Reading the interface of a minibinder against UPF0250 protein OFPI_40290

Target, the bacterial UPF0250 protein OFPI_40290: MNKVTSTKKSKDTLPPKIEFPCADYPIKVIGHNSSGFQDYVLQVMAKYDQHLDLQRVTHQDSKNGKFRSVRLFMTAQSEQQLVDLNAEFKASGKVVTVL

Starting binder, 94 residues: NNEEEEEIIEMKRIMSFDMFKGKLEASTNMWEKEENGKKYVVVDAEIYDKGKLRKKVYLELEVDEDEDEDDKLEMVLSRILEIMKKLEKELEEQ

This is the structural model for those sequences.
């Protein structure tokens, strides 16, 4: 019996449309575990969303202690705003990824 | 039998994201698959230095059935960052 095995990535439908301004846009920022990481993230976010709901900000350390994540919701005004936010996090040297 | 049998192993997308380490940026894609009763996180990543592709990474990481999505993500982040750190050092030594 001849068996041919192939791997096929699933197909997604069209991506969701995002209309701006987008309230409650979820963001998860993951960085190296250090004191002050959450304060740094909030400092950056204050530049991009003046009405950030601090009561909805949460954080979690990874099980192995290497990473810290900060979850929040912002009102995103435009796609360009999200691009600029991502670029600032990238340039910081403190952030591993933004989800 | 001389009949050819095709088996397609479908990988389901988990997420895609960019990772940052110094001057390096990795475009990382995570998938999951099940093969022969075992679960895997499949990772492909492309690591760039100022827009120049420096390394392609492909990993199949076996995971336990009880590992949650955060565990899978942490495993991937750790593995790709280790590769990025090594590449960063190699580029500095040139």

The site spanned the target's N-terminal stretch, a strand running from Val96 to Leu99 beside helical Lys90, and a sheet face carrying Ile30 and Phe67, bordered by Lys28, Lys63 and Arg71. The binder's N-terminal loop and first strand followed the first two regions, and its helix covered the sheet. All structures and binding outcomes here were computed, not measured.

1. With Phe17→Pro, the complex was predicted to bind less tightly than the starting design. Binder Phe17 had rested on target Leu99, which proline only grazed. Proline also lacks an amide hydrogen and suits strands poorly, possibly explaining the shifted pose and lost backbone hydrogen bonds to target Lys8.

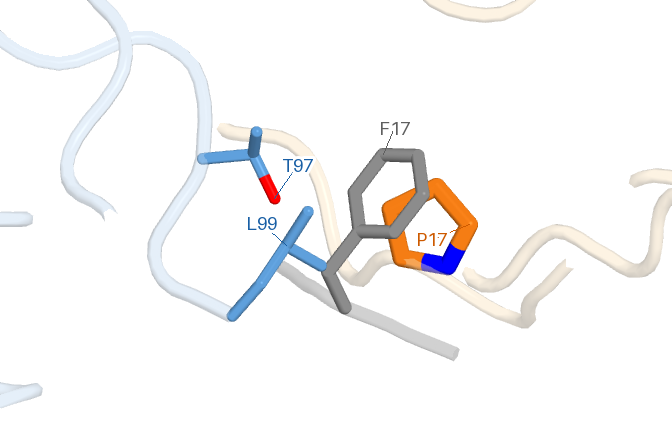
Phe17→Pro near target Thr97 and Leu99, with the old side chain gray, the new one orange and target residues blue. Dashes in these pictures mark polar contacts in a single prediction; the text goes by what most predictions agree on, which may be fewer bonds.

2. Once Glu5→Lys/Trp31→His/Leu77→Trp was introduced, the predicted interaction weakened. Binder positions 5 and 31 let go of target Val4 and Lys9. Trp77 kept leucine's contact with target Phe67 but exchanged Ile30 for His32, Lys66 and Val96. The pose was different, so no single edit could be blamed.

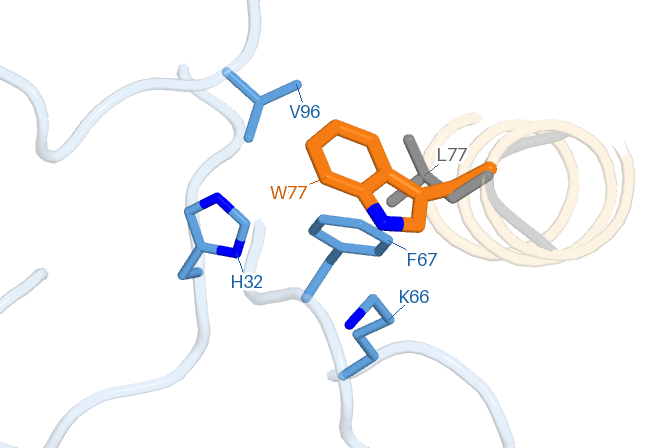
Leu77→Trp with target His32, Lys66, Phe67 and Val96, the old binder overlaid on the new pose.

3. When Phe20→Glu was modeled, the complex was strongly destabilized. Glutamate retained the backbone hydrogen bond to target Val96 and contact with Lys90, but lost the ring's packing against Val95 and Thr97. This spot apparently needed nonpolar surface more than a charge complementary to the lysine.

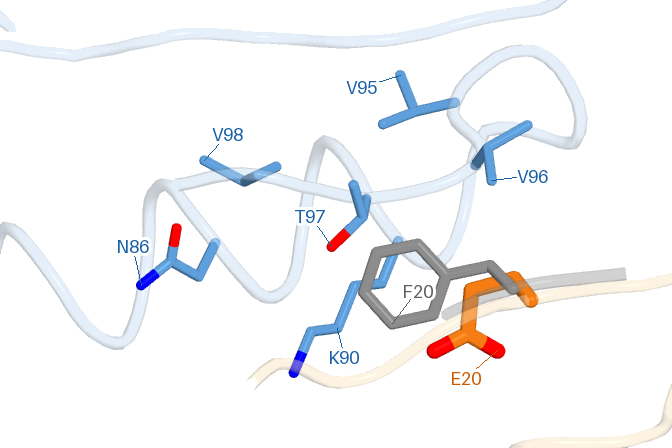
Phe20→Glu beside target Lys90 and Val95 through Val98.

4. After Asp44→Leu/Asp70→Gln/Glu74→Gln, the binder showed a loss in predicted affinity. Salt bridges disappeared between binder Asp44 and target Lys9, and between binder Asp70 and target Lys28 and Arg71. The pose shifted, and new glutamine contacts with target Gln60 and Phe67 evidently did not compensate.

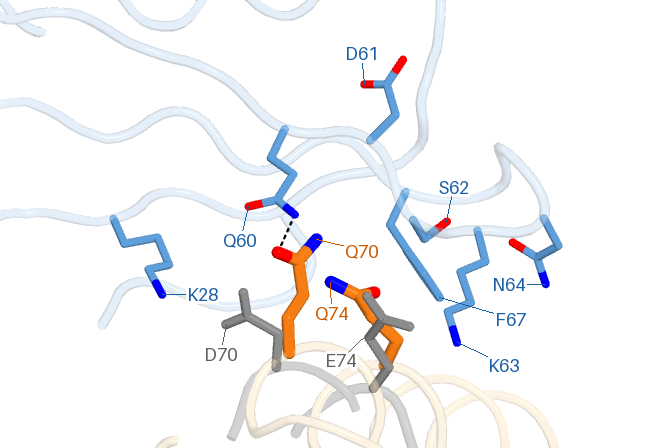
Asp70→Gln/Glu74→Gln near target Lys28, Gln60, Ser62 and Phe67.

5. The Asp18→Gly/Asp68→Asn/Leu77→Ile variant was predicted to bind less tightly than the current lead, still the starting design. The contacts did not explain this: Gly18 still hydrogen-bonded to target Thr97, and Ile77 still met Ile30 and Phe67. Glycine's flexibility or isoleucine's lower helix propensity may have contributed.

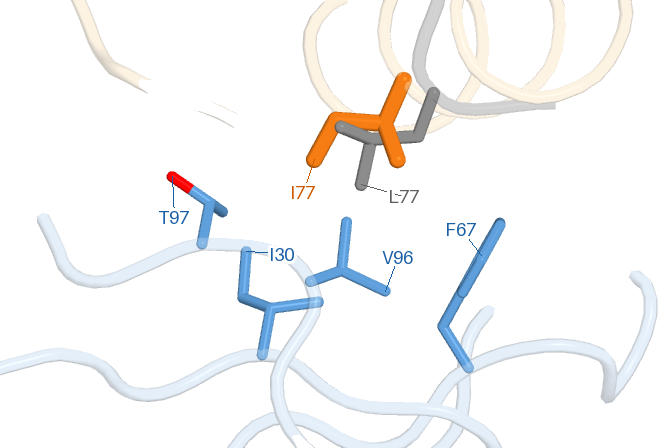
Leu77→Ile near target Ile30, Phe67, Val96 and Thr97.

6. Once Glu5→Leu was introduced, the modeled interaction persisted essentially unaltered, and the edit was not kept. The binder's loop lost a backbone hydrogen bond to target Val4, suggesting that this peripheral contact mattered little.

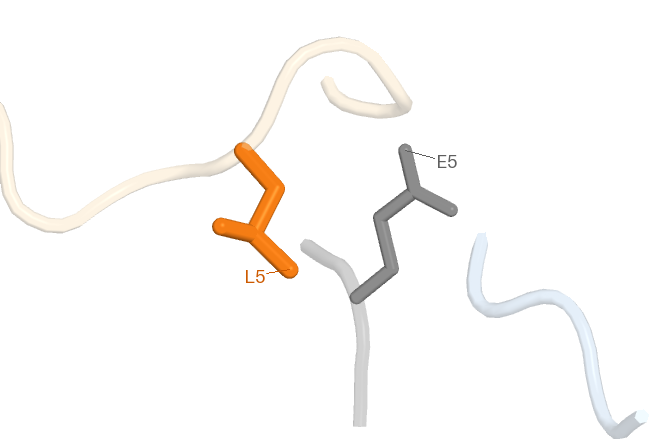
Glu5→Leu, with the old binder overlaid on the new pose and no target residue near enough to draw.

7. When Phe20→Trp was modeled, the complex was stabilized, and this variant became the current lead. Tryptophan preserved phenylalanine's contacts and added packing against target Phe89, Val96 and Val98. Its larger ring system probably filled the space between the target's helix and strand more completely.

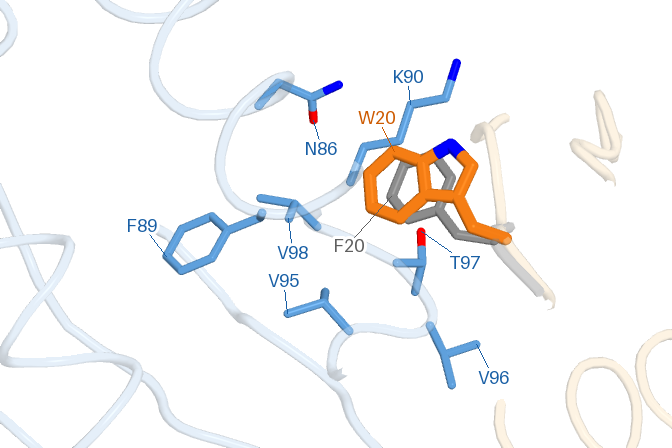
Phe20→Trp among target Phe89, Lys90 and Val95 through Val98.

8. After Arg13→Phe/Glu67→Tyr/Ile83→Val, predicted affinity was about level with the current lead, which stayed. Binder position 13 traded a salt bridge with target Asp12 for packing on Lys11, perhaps an even exchange. Positions 67 and 83 had no stable target contact before or after.

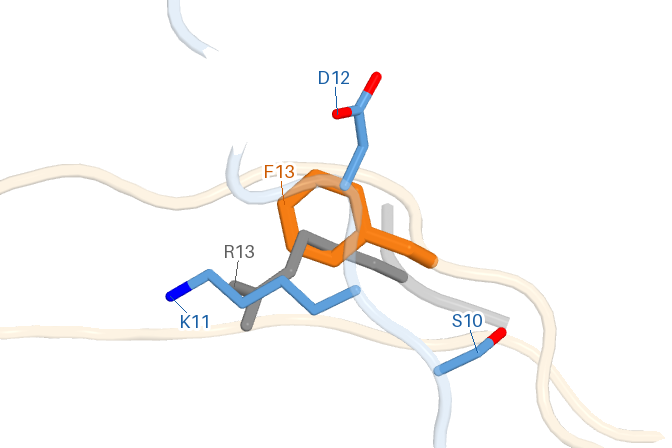
Arg13→Phe beside target Ser10, Lys11 and Asp12.

9. The Lys12→Glu/Arg13→Phe/Glu74→Phe variant was predicted to bind more tightly and became the current lead, carrying all three edits forward. Binder Glu74 had touched target Ser62 and Phe67; phenylalanine also reached Ile30, Gln60, Asp61, Arg68 and Ser69. Nearby, binder Glu67 and Glu69 gained salt bridges to target Lys63 and Lys28. Glu12 made no lasting contact and Phe13 again met target Lys11, so covering the sheet with an aromatic ring was the likeliest cause, though it was never tested alone.

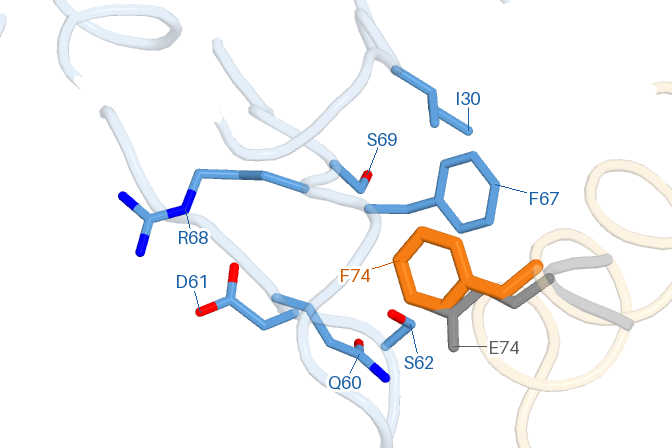
Glu74→Phe against target Ile30, Gln60, Ser62, Phe67 and Ser69.

10. Once Asp18→Trp/Trp20→Val/Trp31→Gln was introduced, the predicted interaction weakened. Valine kept only target Lys90 and Val96 from Trp20's broad footprint, while Gln31 lost a marginal contact with Lys9. Binder Trp18 reached much of the vacated patch in a shifted pose, but seemingly could not substitute for a ring at position 20.

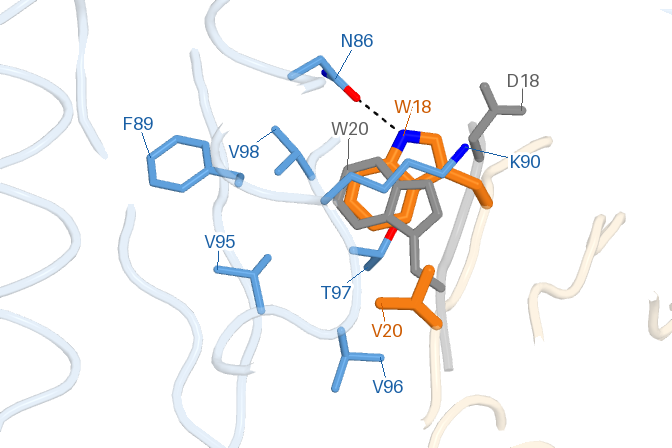
Trp20→Val/Asp18→Trp near target Asn86, Lys90 and Val96 through Val98.

11. When Ser16→Ala was modeled, the complex was essentially unaffected, and serine stayed. Neither residue engaged the target consistently. Binder Phe13 lost contact with target Lys11 at no evident cost.

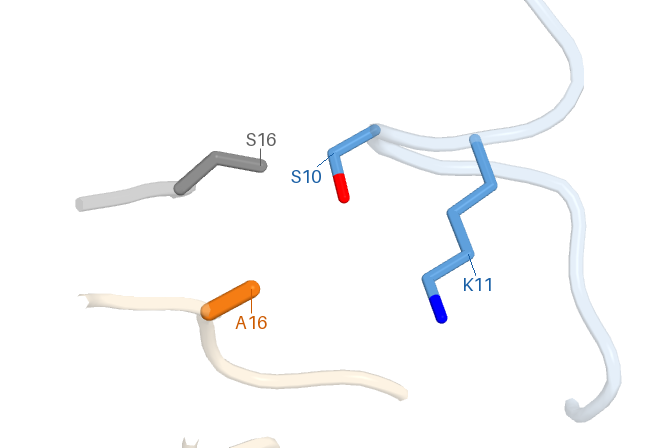
Ser16→Ala with target Ser10 and Lys11.

12. After Glu10→Gln/Phe13→Asn/Phe17→Met, predicted affinity roughly matched the current lead, which was retained. Binder position 10 remained unengaged, and Asn13 gave up target Lys11. Methionine packed on target Leu99 as phenylalanine had, suggesting that a flexible hydrophobic side chain could serve at position 17.

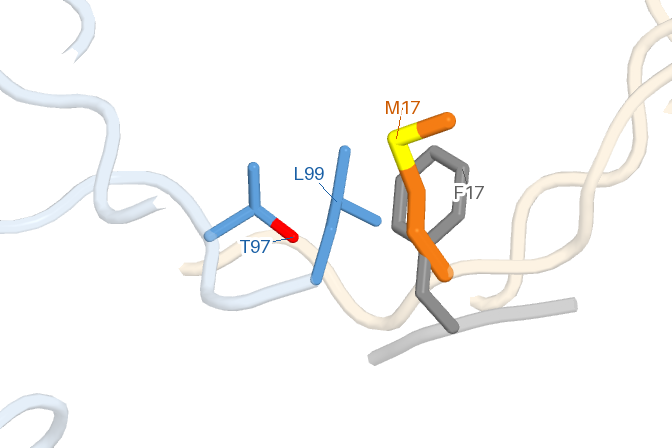
Phe17→Met beside target Thr97 and Leu99.

13. With Trp20→Phe, the complex was predicted to bind less tightly than the current lead. Unlike in the starting design, Phe20 found no stable target contact. The pose shifted, with binder Phe13 reaching target Leu99 as Met15 and Phe17 left it. Tryptophan may therefore have helped hold the strand in place.

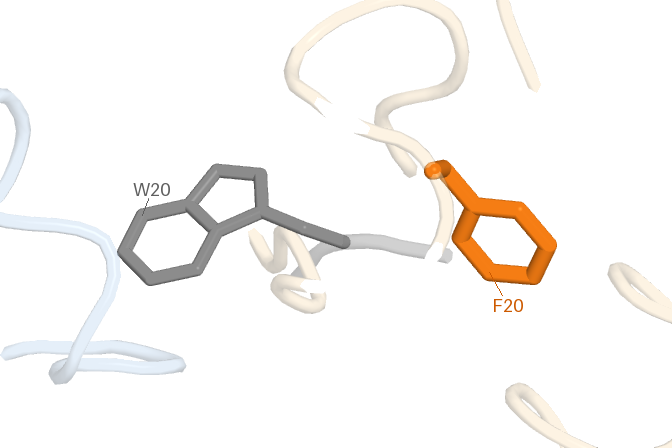
Trp20→Phe, with the old binder overlaid on the new pose and no target residue near enough to draw.

14. Once Lys33→Tyr/Asp68→Tyr/Asp70→Asn was introduced, the modeled interaction weakened. Binder position 33 stayed out of contact, and Tyr68 lost a hydrogen bond to target Gln60. Asn70 hydrogen-bonded to target Lys28 and Gln60 but could not form aspartate's salt bridges with Lys28 and Arg71. As in trial 4, losing that charge was a plausible cause.

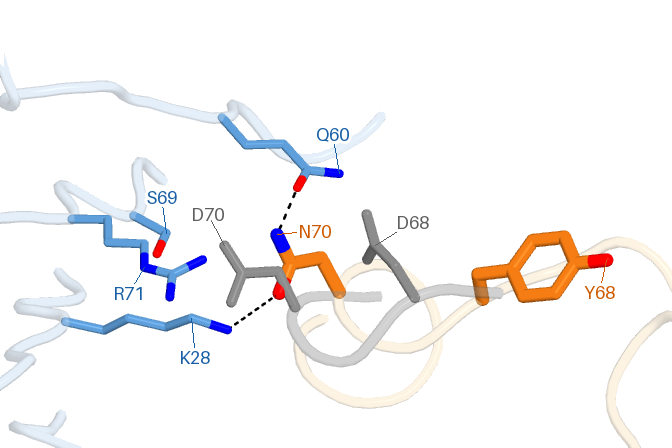
Asp70→Asn/Asp68→Tyr near target Lys28, Gln60, Ser69 and Arg71.

15. When Trp20→Ile/Lys33→Thr/Glu67→Gln was modeled, the complex was strongly destabilized. Isoleucine kept the backbone bond to target Val96 but packed only on Lys90, and the pose shifted. Binder Gln67 lost the salt bridge to target Lys63, while Thr33 remained unengaged. The shrunken footprint at position 20 probably mattered most, although the edits were not separated.

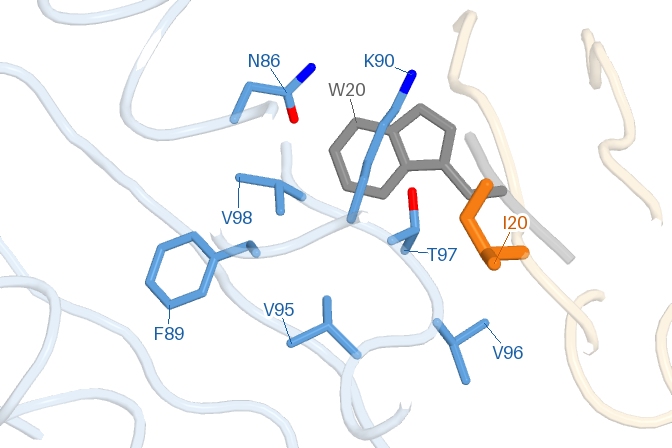
Trp20→Ile beside target Lys90 and Val95 through Val98.

16. After Phe13→Tyr/Asp68→Ser/Leu73→Val, predicted affinity was about unchanged, and the edits were dropped. Binder Tyr13 only brushed target Lys9, and Val73 kept Leu99 but lost Ile30. Ser68 gave up the hydrogen bond to target Gln60, making that bond a less likely explanation for trial 14.

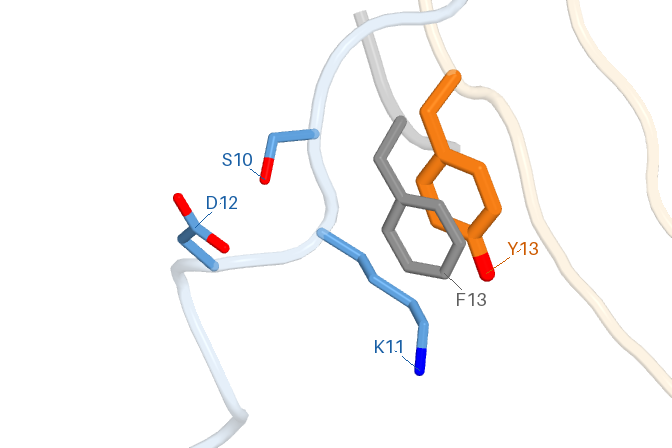
Phe13→Tyr beside target Ser10, Lys11 and Asp12.

17. The Ile9→Leu variant was predicted to bind about as tightly as the current lead and was not adopted. Isoleucine had only skimmed target Ser6 and Thr7, and leucine skimmed Ser6, so little appeared to be at stake.

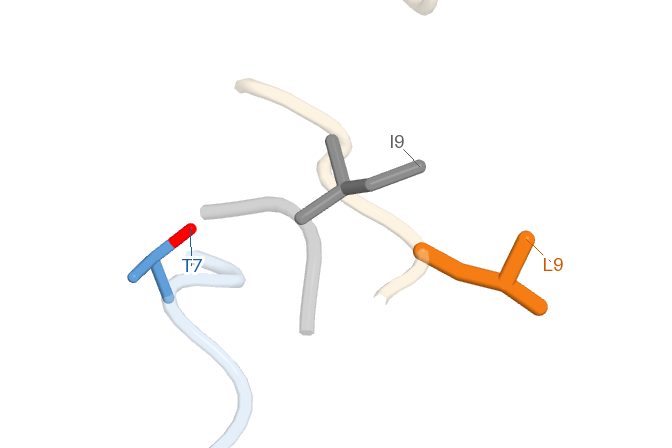
Ile9→Leu near target Thr7.

The best design came from trial 9 and carried Lys12→Glu/Arg13→Phe/Phe20→Trp/Glu74→Phe. It was predicted to bind far better than the starting design, with a confidently modeled interface.

Final binder: NNEEEEEIIEMEFIMSFDMWKGKLEASTNMWEKEENGKKYVVVDAEIYDKGKLRKKVYLELEVDEDEDEDDKLFMVLSRILEIMKKLEKELEEQ

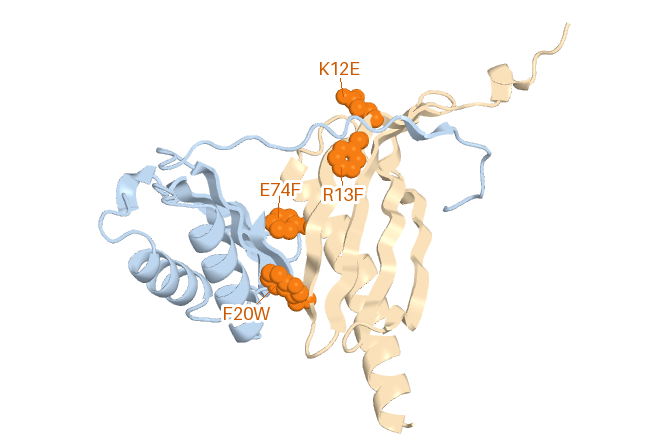
The final complex, with the target pale blue, the binder pale orange and side chains differing from the start shown as orange spheres.

For this target, the predictions favored two aromatic anchors on the binder. The best supported was Trp20, packed between target Lys90 and the Val95 to Val98 stretch, with a backbone hydrogen bond to Val96. The other, inferred from a combined edit, was Phe74 on the sheet around target Ile30 and Phe67, accompanied by binder Leu77 and Leu81. They also favored a hydrophobic residue, phenylalanine or methionine, at binder position 17 against target Leu99, and acidic residues facing the target's basic rim, especially Asp70 opposite Lys28 and Arg71.

Binder positions 5, 9, 13 and 16 appeared tolerant of change. The clearest things to avoid were proline at 17 and anything smaller than tryptophan at 20. Neutralizing Asp70 or replacing Leu77 also accompanied weaker predicted binding, though only alongside other edits.